Good afternoon. Our target was a DUF6678 family protein from Burkholderia metallica, and our subject is an 81-residue minibinder, altered step by step to see which side chains suit this surface. Everything here, structures and outcomes alike, was computed; nothing was tested at the bench.

The target: MADALPRGIDKAKIRSQAQKKFAGSLANDTKWNELISFMRGLDGWRPSYRSKWINGHVSGWDVEWFYHLPFPFVGVEWMDLGLREQASVRHEVIDHSTLVLSKLAEIGFEFEVRGDVARIWGYAPKSYEDFPRDDFSGA
The starting design: MSELERKLTEFLRDVIGIDDDRVVSSGVENAVNYYSIYKEDDDDDDDDADIISLFNFLSDLYPEYKNDDDIRERFIDIFRQ

The predicted pose of the binder on its target:
Amino acid sequence: MADALPRGIDKAKIRSQAQKKFAGSLANDTKWNELISFMRGLDGWRPSYRSKWINGHVSGWDVEWFYHLPFPFVGVEWMDLGLREQASVRHEVIDHSTLVLSKLAEIGFEFEVRGDVARIWGYAPKSYEDFPRDDFSGA
Amino acid sequence: MSELERKLTEFLRDVIGIDDDRVVSSGVENAVNYYSIYKEDDDDDDDDADIISLFNFLSDLYPEYKNDDDIRERFIDIFRQ
């Protein structure tokens, strides 16, 4: 039988690994797809992001929401979103927290905010790690 | 850059023909992480099945990918030492 698509084993193995490491799933493909659609639909500015994979790898920050995403999202422990835009001319800081956080809540993500970063949880950790420490109000 | 990352970079750039360095970097990151997750505590000795699964996953992500036997075999060879 010819299967041209990733076999279900890909996600099943990833879910099995996540089940061993974490207290439970806090997101699903529907929630991630709604986020991606929202971000792709923004005009002008999109949040920067970085992700932690369930194998412990933490990516660098990126702003590209089409080809650079950490697929498959079932392998993502958490994703950080940068909430502020730095305008390069005059050094203005534009705060997009209301826009981004209201959408996260609408989608139904579990997330936490510290400074100018929102952390979206893909899985409930057995013990929390520190958020980035940047003070959002210090712009 | 690890030897695996170098070989995957060359594969995506030279064999698949992806011109955008940022897309290549992202694909390498995804491939390395995906493979690492599969290998962490899997007692299954069929490494080729895991690598073929990864190849199929990447071929769905990137429109430049061509699913043929020669390209698949070259991909599998990357993971052999």
């Amino acid at each position: 039988m010819a299967d041209a698509l990733p076999r279900g084993i890909d996600k099943a193995k990833i879910r099995s690994q996540a089940q061993k490491k974490f207290a439970g799933s806090l997101a699903n493909d529907t929630k991630w797809n709604e986020l991606i659609s929202f971000m792709r639909g923004l005009d002008g500015w999109r949040p920067s992001y970085r992700s932690k994979w369930i194998n412990g790898h933490v990516s660098g920050w990126d702003v590209e929401w089409f080809y650079h995403l950490p697929f498959p999202f079932v392998g993502v422990e958490w994703m950080d979103l940068g909430l502020r835009e730095q305008a390069s001319v005059r050094h203005e800081v534009i705060d997009h927290s209301t826009l981004v956080l209201s959408k996260l809540a609408e989608i139904g993500f579990e997330f936490e905010v510290r400074g100018d970063v929102a952390r979206i949880w893909g899985y409930a950790p057995k013990s929390y790690e520190d958020f980035p420490r940047d003070d959002f109000s210090g712009a | 850059m690890s030897e695996l990352e170098r070989k995957l970079t060359e594969f995506l750039r030279d064999v698949i023909g992806i011109d955008d360095d940022r897309v290549v970097s992202s694909g390498v990151e995804n491939a390395v992480n995906y493979y690492s997750i599969y290998k962490e505590d899997d007692d299954d000795d069929d490494d080729d099945a895991d690598i073929i699964s990864l190849f199929n996953f990447l071929s769905d992500l990137y429109p430049e990918y061509k699913n043929d036997d020669d390209i698949r075999e070259r991909f599998i060879d990357i993971f052999r030492q």

The starting design was mostly helical, and its second helix did most of the touching. Val23, Ser26 and Asn30 of the binder ran along the target's Tyr67 to Leu69 loop. Asn33 and Ile37 met Trp53 and Asn55, Tyr34 sat on Ile14, and Glu40 paired with Lys21. The third helix added Phe57, resting on the target's Pro6, Phe71 and Pro72. Each candidate below is compared with the best design up to that point, which I'll call the template.

### Candidate one

Three changes, all on helix 2: methionine in place of Val23, glutamine in place of Glu29, and arginine in place of Tyr34. Val23 had packed against the target's Tyr67, Glu29 had hydrogen-bonded to the target's His57, and Tyr34 had rested on Ile14.

Where these three were made, the binder's affinity was predicted to slip, and by a lot. The template stood. None of the new side chains was placed reliably, so there were no new contacts to read. Arginine may have cost the most, swapping an aromatic ring for a charge beside greasy Ile14, but the three came together and can't be separated.

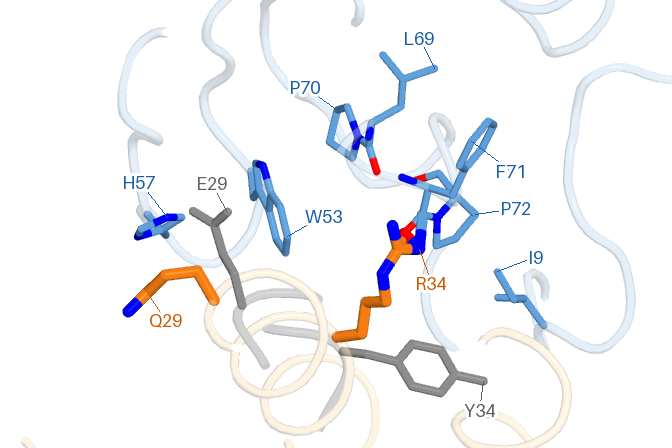
Arginine in place of Tyr34 and glutamine in place of Glu29, near target residues Trp53, His57 and Phe71, with old side chains gray, new ones orange and the target blue. In every panel, a dashed line is a polar contact in that particular model; the text counts only contacts that most of the models share.

### Candidate two

Next, leucine in place of Ser36 on helix 2, and isoleucine in place of Asp60 on helix 3. Ser36 had hydrogen-bonded to the target's Asn55; Asp60 had leaned on Pro6.

The predicted binding outcome for this pair, with the template as the point of comparison, was a loss, so the template stayed. Again the new side chains could not be placed with confidence. One plausible reason is that leucine has no polar group to offer Asn55, though the isoleucine may have contributed.

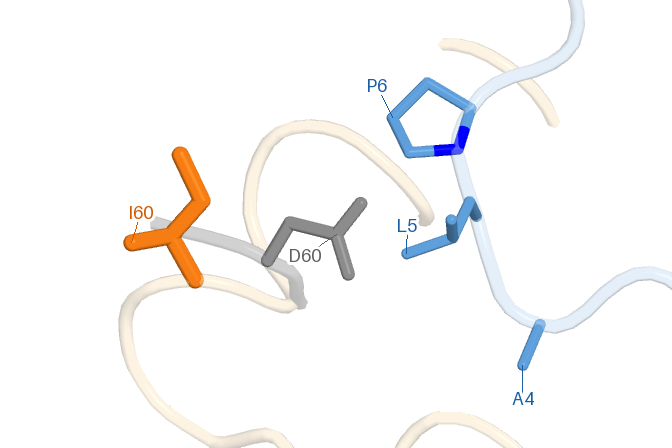
Isoleucine in place of Asp60, laid onto the earlier design's pose, near target residues Ala4, Leu5 and Pro6.

### Candidate three

A single change: lysine in place of Asn30, in the middle of helix 2. Asn30 had packed on the target's Trp53 and hydrogen-bonded to the backbone of Leu69.

This change was predicted to leave the binder about as potent as the template. With no gain, it was not carried forward. Lys30 kept both contacts and added a bond to the backbone of Tyr67, while Ser26 gave up its own bond there. That trade may be why the balance held: a long polar side chain could do much the same job.

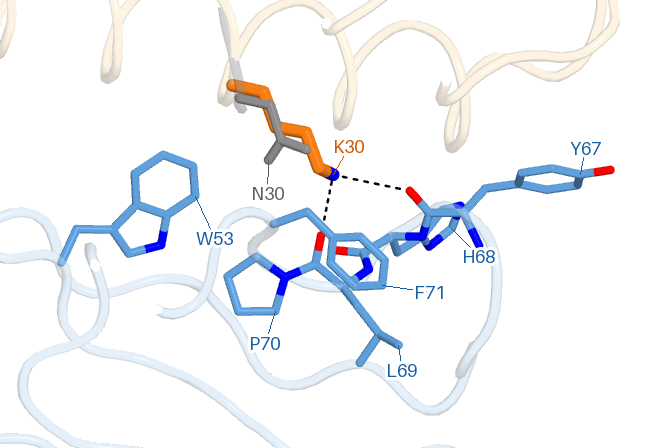
Lysine in place of Asn30, near target residues Trp53, Tyr67 and Leu69.

### Candidate four

Two changes on helix 2: aspartate in place of Ser26 and asparagine in place of Ser36. Ser26 had bonded to the backbone of Tyr67 and packed on the target's His68; Ser36 had bonded to Asn55.

The interface score was predicted to be far worse than the template's, and the template was kept. Neither new side chain had a trustworthy position. Perhaps a larger, charged group fitted poorly where small Ser26 had nestled against the loop, but the asparagine can't be ruled out.

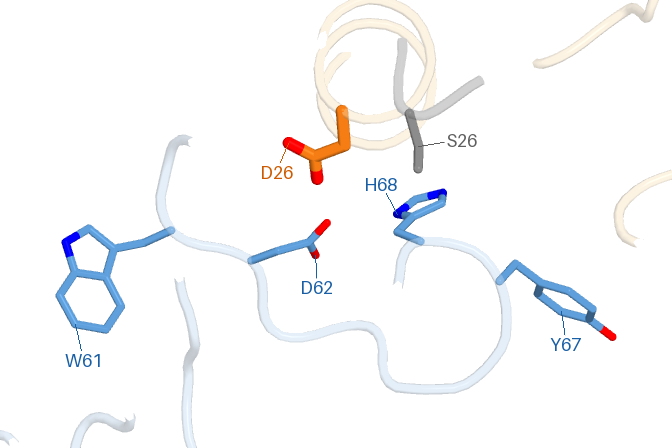
Aspartate in place of Ser26, near target residues Asp62, Tyr67 and His68.

### Candidate five

Three changes: histidine in place of Val23, alanine in place of Asp41, and histidine in place of Phe57. Val23 had packed on Tyr67. Asp41, late in helix 2, had bonded to Gln17 and paired with Lys20. Phe57 had covered Pro6, Phe71 and Pro72.

Where these were made, the binder's affinity was predicted to climb, and this candidate became the template. His23 now packed on both Tyr67 and His68 and hydrogen-bonded to His68. Ala41 rested on Lys13 and Gln17, and the binder's His57 on Ile9 and Phe71. The added polar contact from His23 is a reasonable suspect, but no single change can claim the gain.

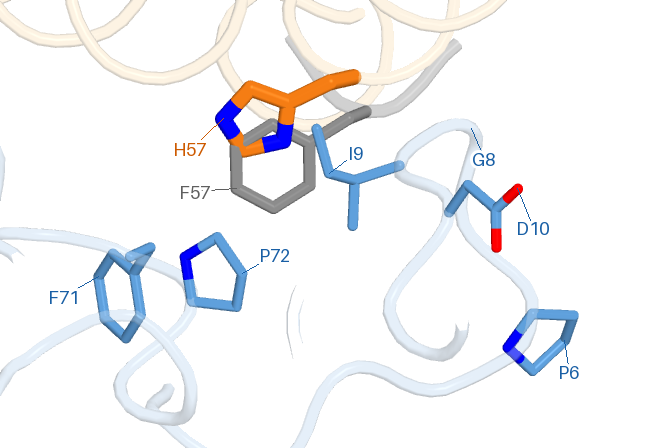
Histidine in place of Phe57, near target residues Pro6, Ile9, Phe71 and Pro72.

### Candidate six

Alanine in place of Asn33, and phenylalanine in place of the binder's His57. Asn33 had packed on Trp53 and the target's His57 and bonded to Asn55; the binder's His57 had touched Ile9 and Phe71.

The predicted outcome, set against the template, was a large loss, and neither change was kept. Ala33 held on to Trp53 only, while Phe57 gained Pro6. Since residue 57 lost no contact, the trouble more likely came from alanine, which can't hydrogen-bond to Asn55 through its side chain. That remains an inference.

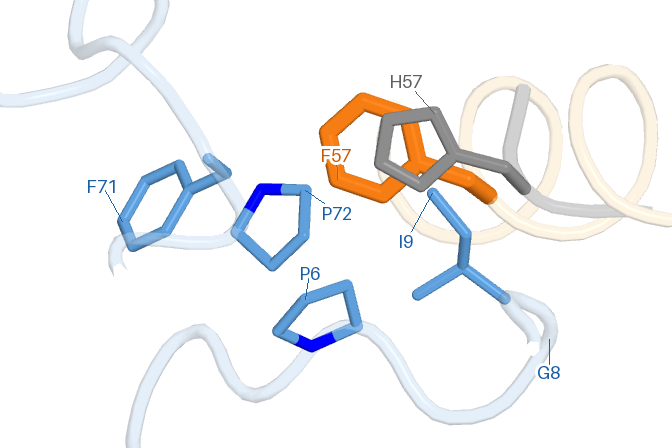
Phenylalanine in place of the binder's His57, near target residues Pro6, Ile9 and Phe71.

### Candidate seven

Aspartate in place of Glu40 and aspartate in place of Ala41, neighbors near the end of helix 2. Glu40 had formed a salt bridge with Lys21; Ala41 had packed on Lys13 and Gln17.

Together they were predicted to make the binder less potent than the template, which stayed. Asp40 only grazed Gln17, and Asp41 kept just Lys13. Aspartate carries the same charge as glutamate but is shorter, which may be why the Lys21 pairing was lost.

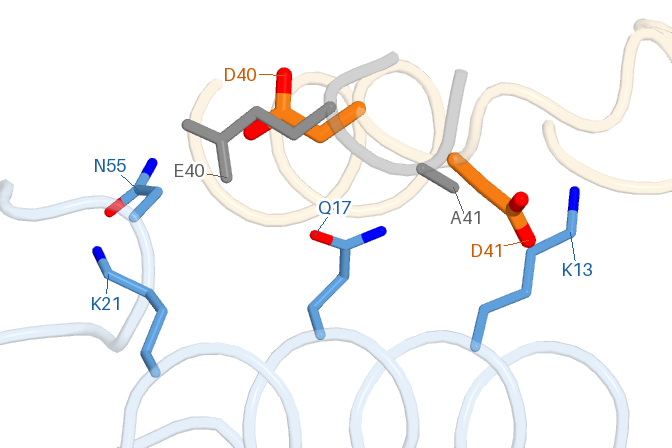
Aspartates in place of Ala41 and Glu40, near target residues Lys13, Gln17 and Lys21.

### Candidate eight

Lysine in place of Glu29 on helix 2, and glycine in place of Asp43 in the loop after it. Glu29 had bonded to and packed on the target's His57; Asp43 had merely brushed Lys13.

The interface score was predicted to be worse than the template's, so neither change was adopted. Both new residues lacked a lasting contact with the target, and Asn30 lost its bond to the backbone of Phe71. Swapping a negative charge for a positive one beside His57 probably hurt, though glycine came along with it.

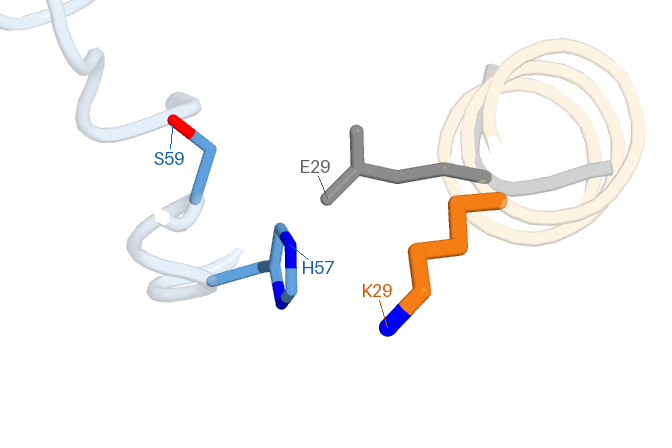
Lysine in place of Glu29, near target residues His57 and Ser59.

### Candidate nine

One change: histidine in place of Glu40, the residue paired with Lys21.

Where it was made, the binder's affinity was predicted to slip, and the template held. His40 came no closer than the edge of Gln17. Asp42 picked up a salt bridge with Lys20, while Tyr38 stopped packing on Asp10. Histidine lacks the negative charge that Lys21 seemed to want.

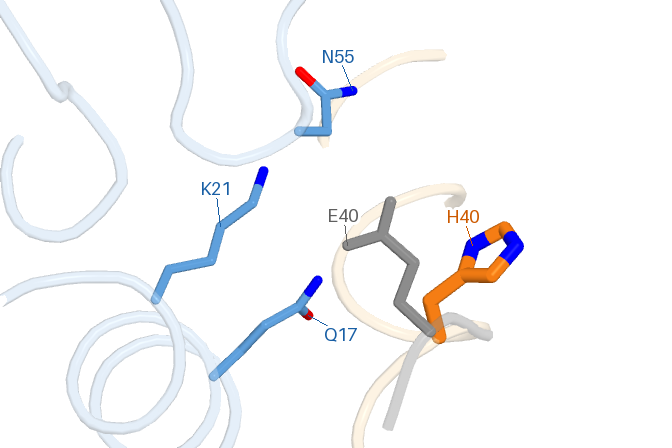
Histidine in place of Glu40, near target residues Gln17, Lys21 and Asn55.

### Candidate ten

The same position again, now with phenylalanine in place of Glu40, and so the same Lys21 salt bridge at stake.

The predicted outcome against the template was a loss, and the change was dropped. Residue 40 now met Gln17 only through its own backbone, and Asn30 moved its bond from the backbone of Phe71 to that of Leu69. An aromatic ring, like histidine, can't replace the salt bridge.

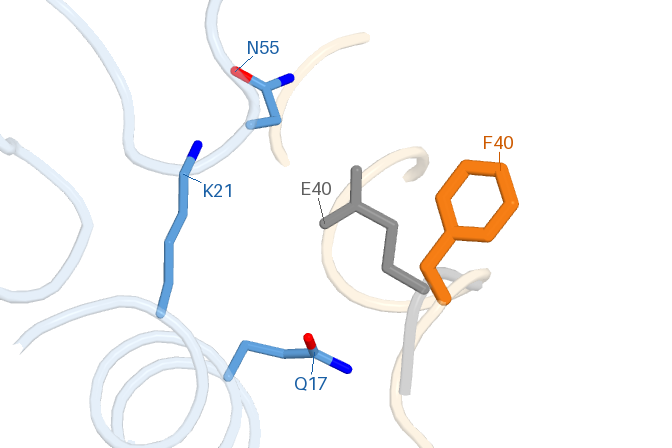
Phenylalanine in place of Glu40, near target residues Gln17, Lys21 and Asn55.

### Candidate eleven

Serine in place of Arg22, at the start of helix 2, and glutamine in place of Ser53, on helix 3. In this template Arg22 only skimmed His68, while Ser53 bonded to the backbone of Gly8.

This pair was predicted to make the binder more potent than the template, and it became the new one. Gln53 bonded to the backbone of Asp10 and packed on that residue; Ser22 bonded to His68 through its own backbone. His23 also reached Glu64, and Tyr34 reached Gly75. Glutamine's extra length may have helped it engage Asp10, but the two changes weren't tested apart.

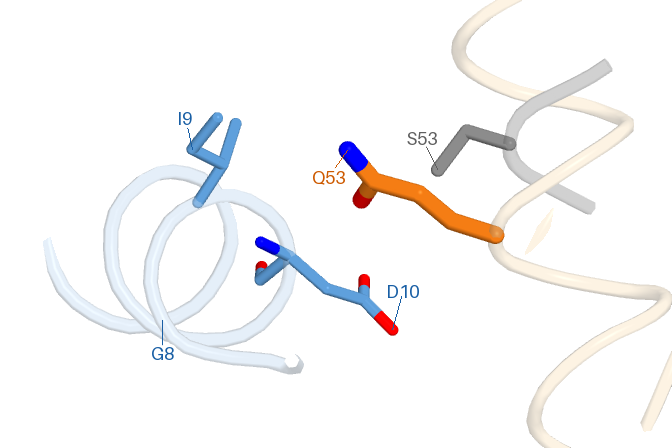
Glutamine in place of Ser53, near target residues Gly8, Ile9 and Asp10.

### Candidate twelve

A single change: glutamate in place of Gln53, which had just taken up that bond to the backbone of Asp10.

The interface score was predicted to be worse than the template's, and Gln53 stayed. Glu53 still packed on Asp10 but lost the hydrogen bond. The two side chains are close in size, so the likely culprit is charge: two negative groups now sat near each other.

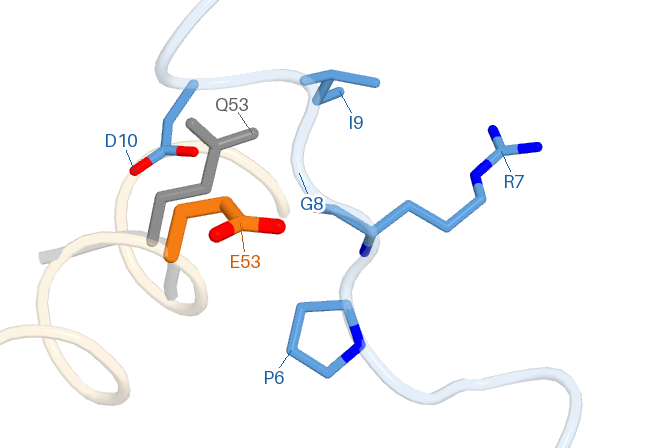
Glutamate in place of Gln53, near target residues Arg7, Gly8 and Asp10.

### Candidate thirteen

Three changes, each restoring a starting residue: valine in place of His23, serine in place of Gln53, and phenylalanine in place of the binder's His57. His23 had touched Glu64, Tyr67 and His68, Gln53 had held Asp10, and His57 had packed on Pro72.

Where all three were made, the binder's affinity was predicted to slip, so the template was retained. Val23 kept only Tyr67, and Ser53 scarcely reached Ile9 and Asp10, though Phe57 covered both Phe71 and Pro72. The lost polar contacts at 23 and 53 may explain the drop, but the shares are unknown.

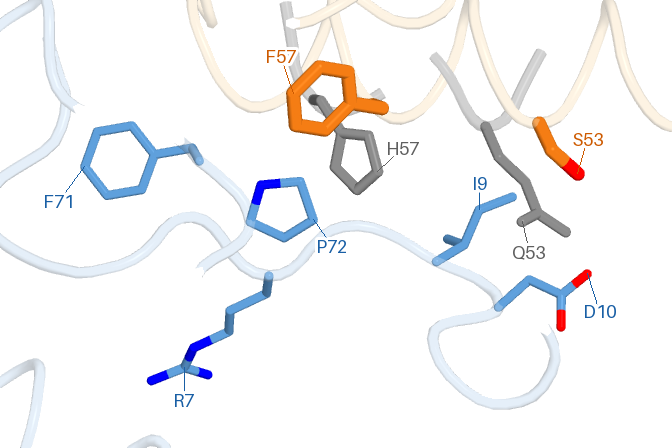
Phenylalanine in place of the binder's His57 and serine in place of Gln53, near target residues Ile9, Asp10, Phe71 and Pro72.

### Candidate fourteen

Threonine in place of Ser36, which in this template lightly touched Asn55.

The predicted outcome against the template was a loss, and Ser36 remained. Thr36 touched Asn55 just as lightly. Elsewhere, Asn30 switched from the backbone of Phe71 to that of Leu69, and Tyr34 let go of Gly75. The local contacts don't explain the result.

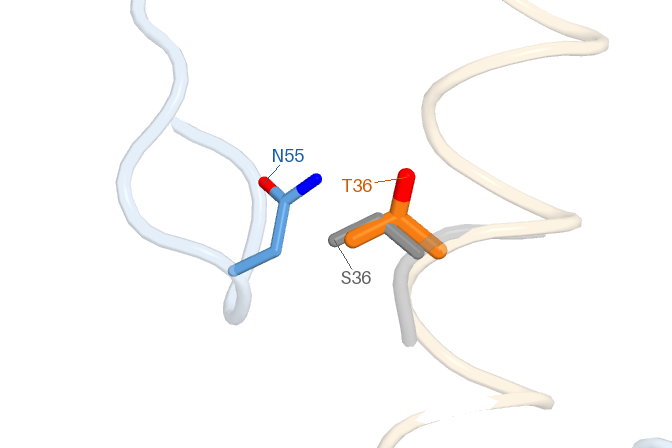
Threonine in place of Ser36, near target residue Asn55.

### Candidate fifteen

Methionine in place of Tyr62, in the loop after helix 3. Tyr62 had packed on the target's Tyr67.

This change was predicted to make the binder more potent than the template, and it was carried forward. Oddly, Met62 made no steady contact with the target, and Ser22 lost its backbone bond to His68. The contacts offer no reason for the gain.

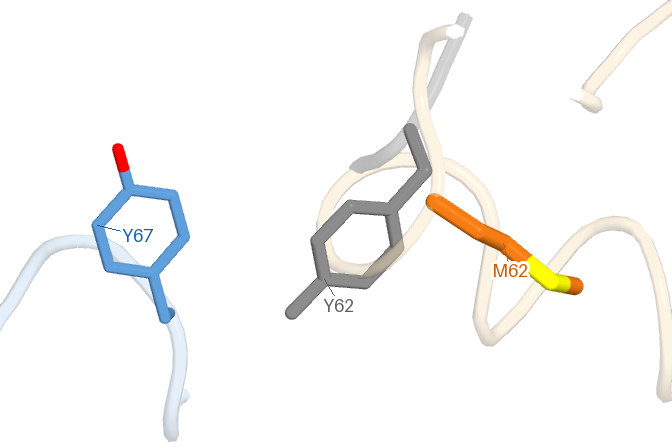
Methionine in place of Tyr62, near target residue Tyr67.

### Candidate sixteen

Phenylalanine in place of Met62, a residue with no settled contact of its own.

The interface score was predicted to be far worse than the template's, and Met62 stayed. Phe62 didn't settle on the target either. Other contacts fell away: His23 with Glu64, Ser26 with the backbone of His68, and Asn30 with Trp53. Why a change at 62 should disturb them isn't clear from the contacts.

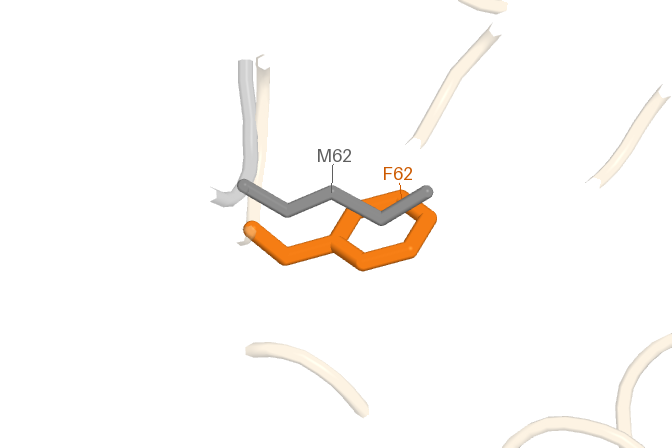
Phenylalanine in place of Met62, with no target residue close enough to be drawn.

### Where it ended

The best design overall was candidate fifteen, predicted to be far better than the start. It carried six changes: Ser22, His23, Ala41, Gln53, His57 and Met62.

The final design: MSELERKLTEFLRDVIGIDDDSHVSSGVENAVNYYSIYKEADDDDDDDADIIQLFNHLSDLMPEYKNDDDIRERFIDIFRQ

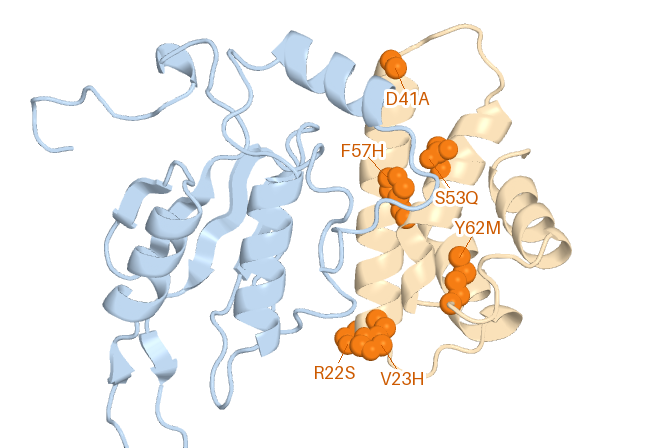
The whole final complex, with the target in pale blue, the binder in pale orange and the side chains that differ from the start as orange spheres.

### What this target wants

The predictions favored a binder whose second helix carries most of the interface. The clearest lesson was at position 40, where glutamate suited Lys21: histidine and phenylalanine each did worse alone, and aspartate did worse alongside another change. At 53, the predictions favored a long, neutral, polar side chain near Asp10. Glutamate there was a loss by itself, and serine was part of a losing set.

Along the target's Tyr67 to Phe71 stretch, they favored small Ser26, a polar residue at 30, where lysine matched asparagine in the starting design, and probably His23. Around Trp53, Asn55 and the target's His57, they favored keeping Asn33 and Glu29, and Tyr34 belonged in the nearby pocket lined by Ile14, Phe71 and Pro72. Replacements at these positions lost, but always in company, so that advice is softer. So is the case for alanine at 41 and histidine at 57, which arrived together with His23.

Two positions call for caution. Ser36 was best left alone, since even threonine cost something, and 62 favored methionine over either aromatic tried, for reasons the contacts don't show. Above all, the predictions advise against giving up the negative charge facing Lys21 or placing a new one beside Asp10.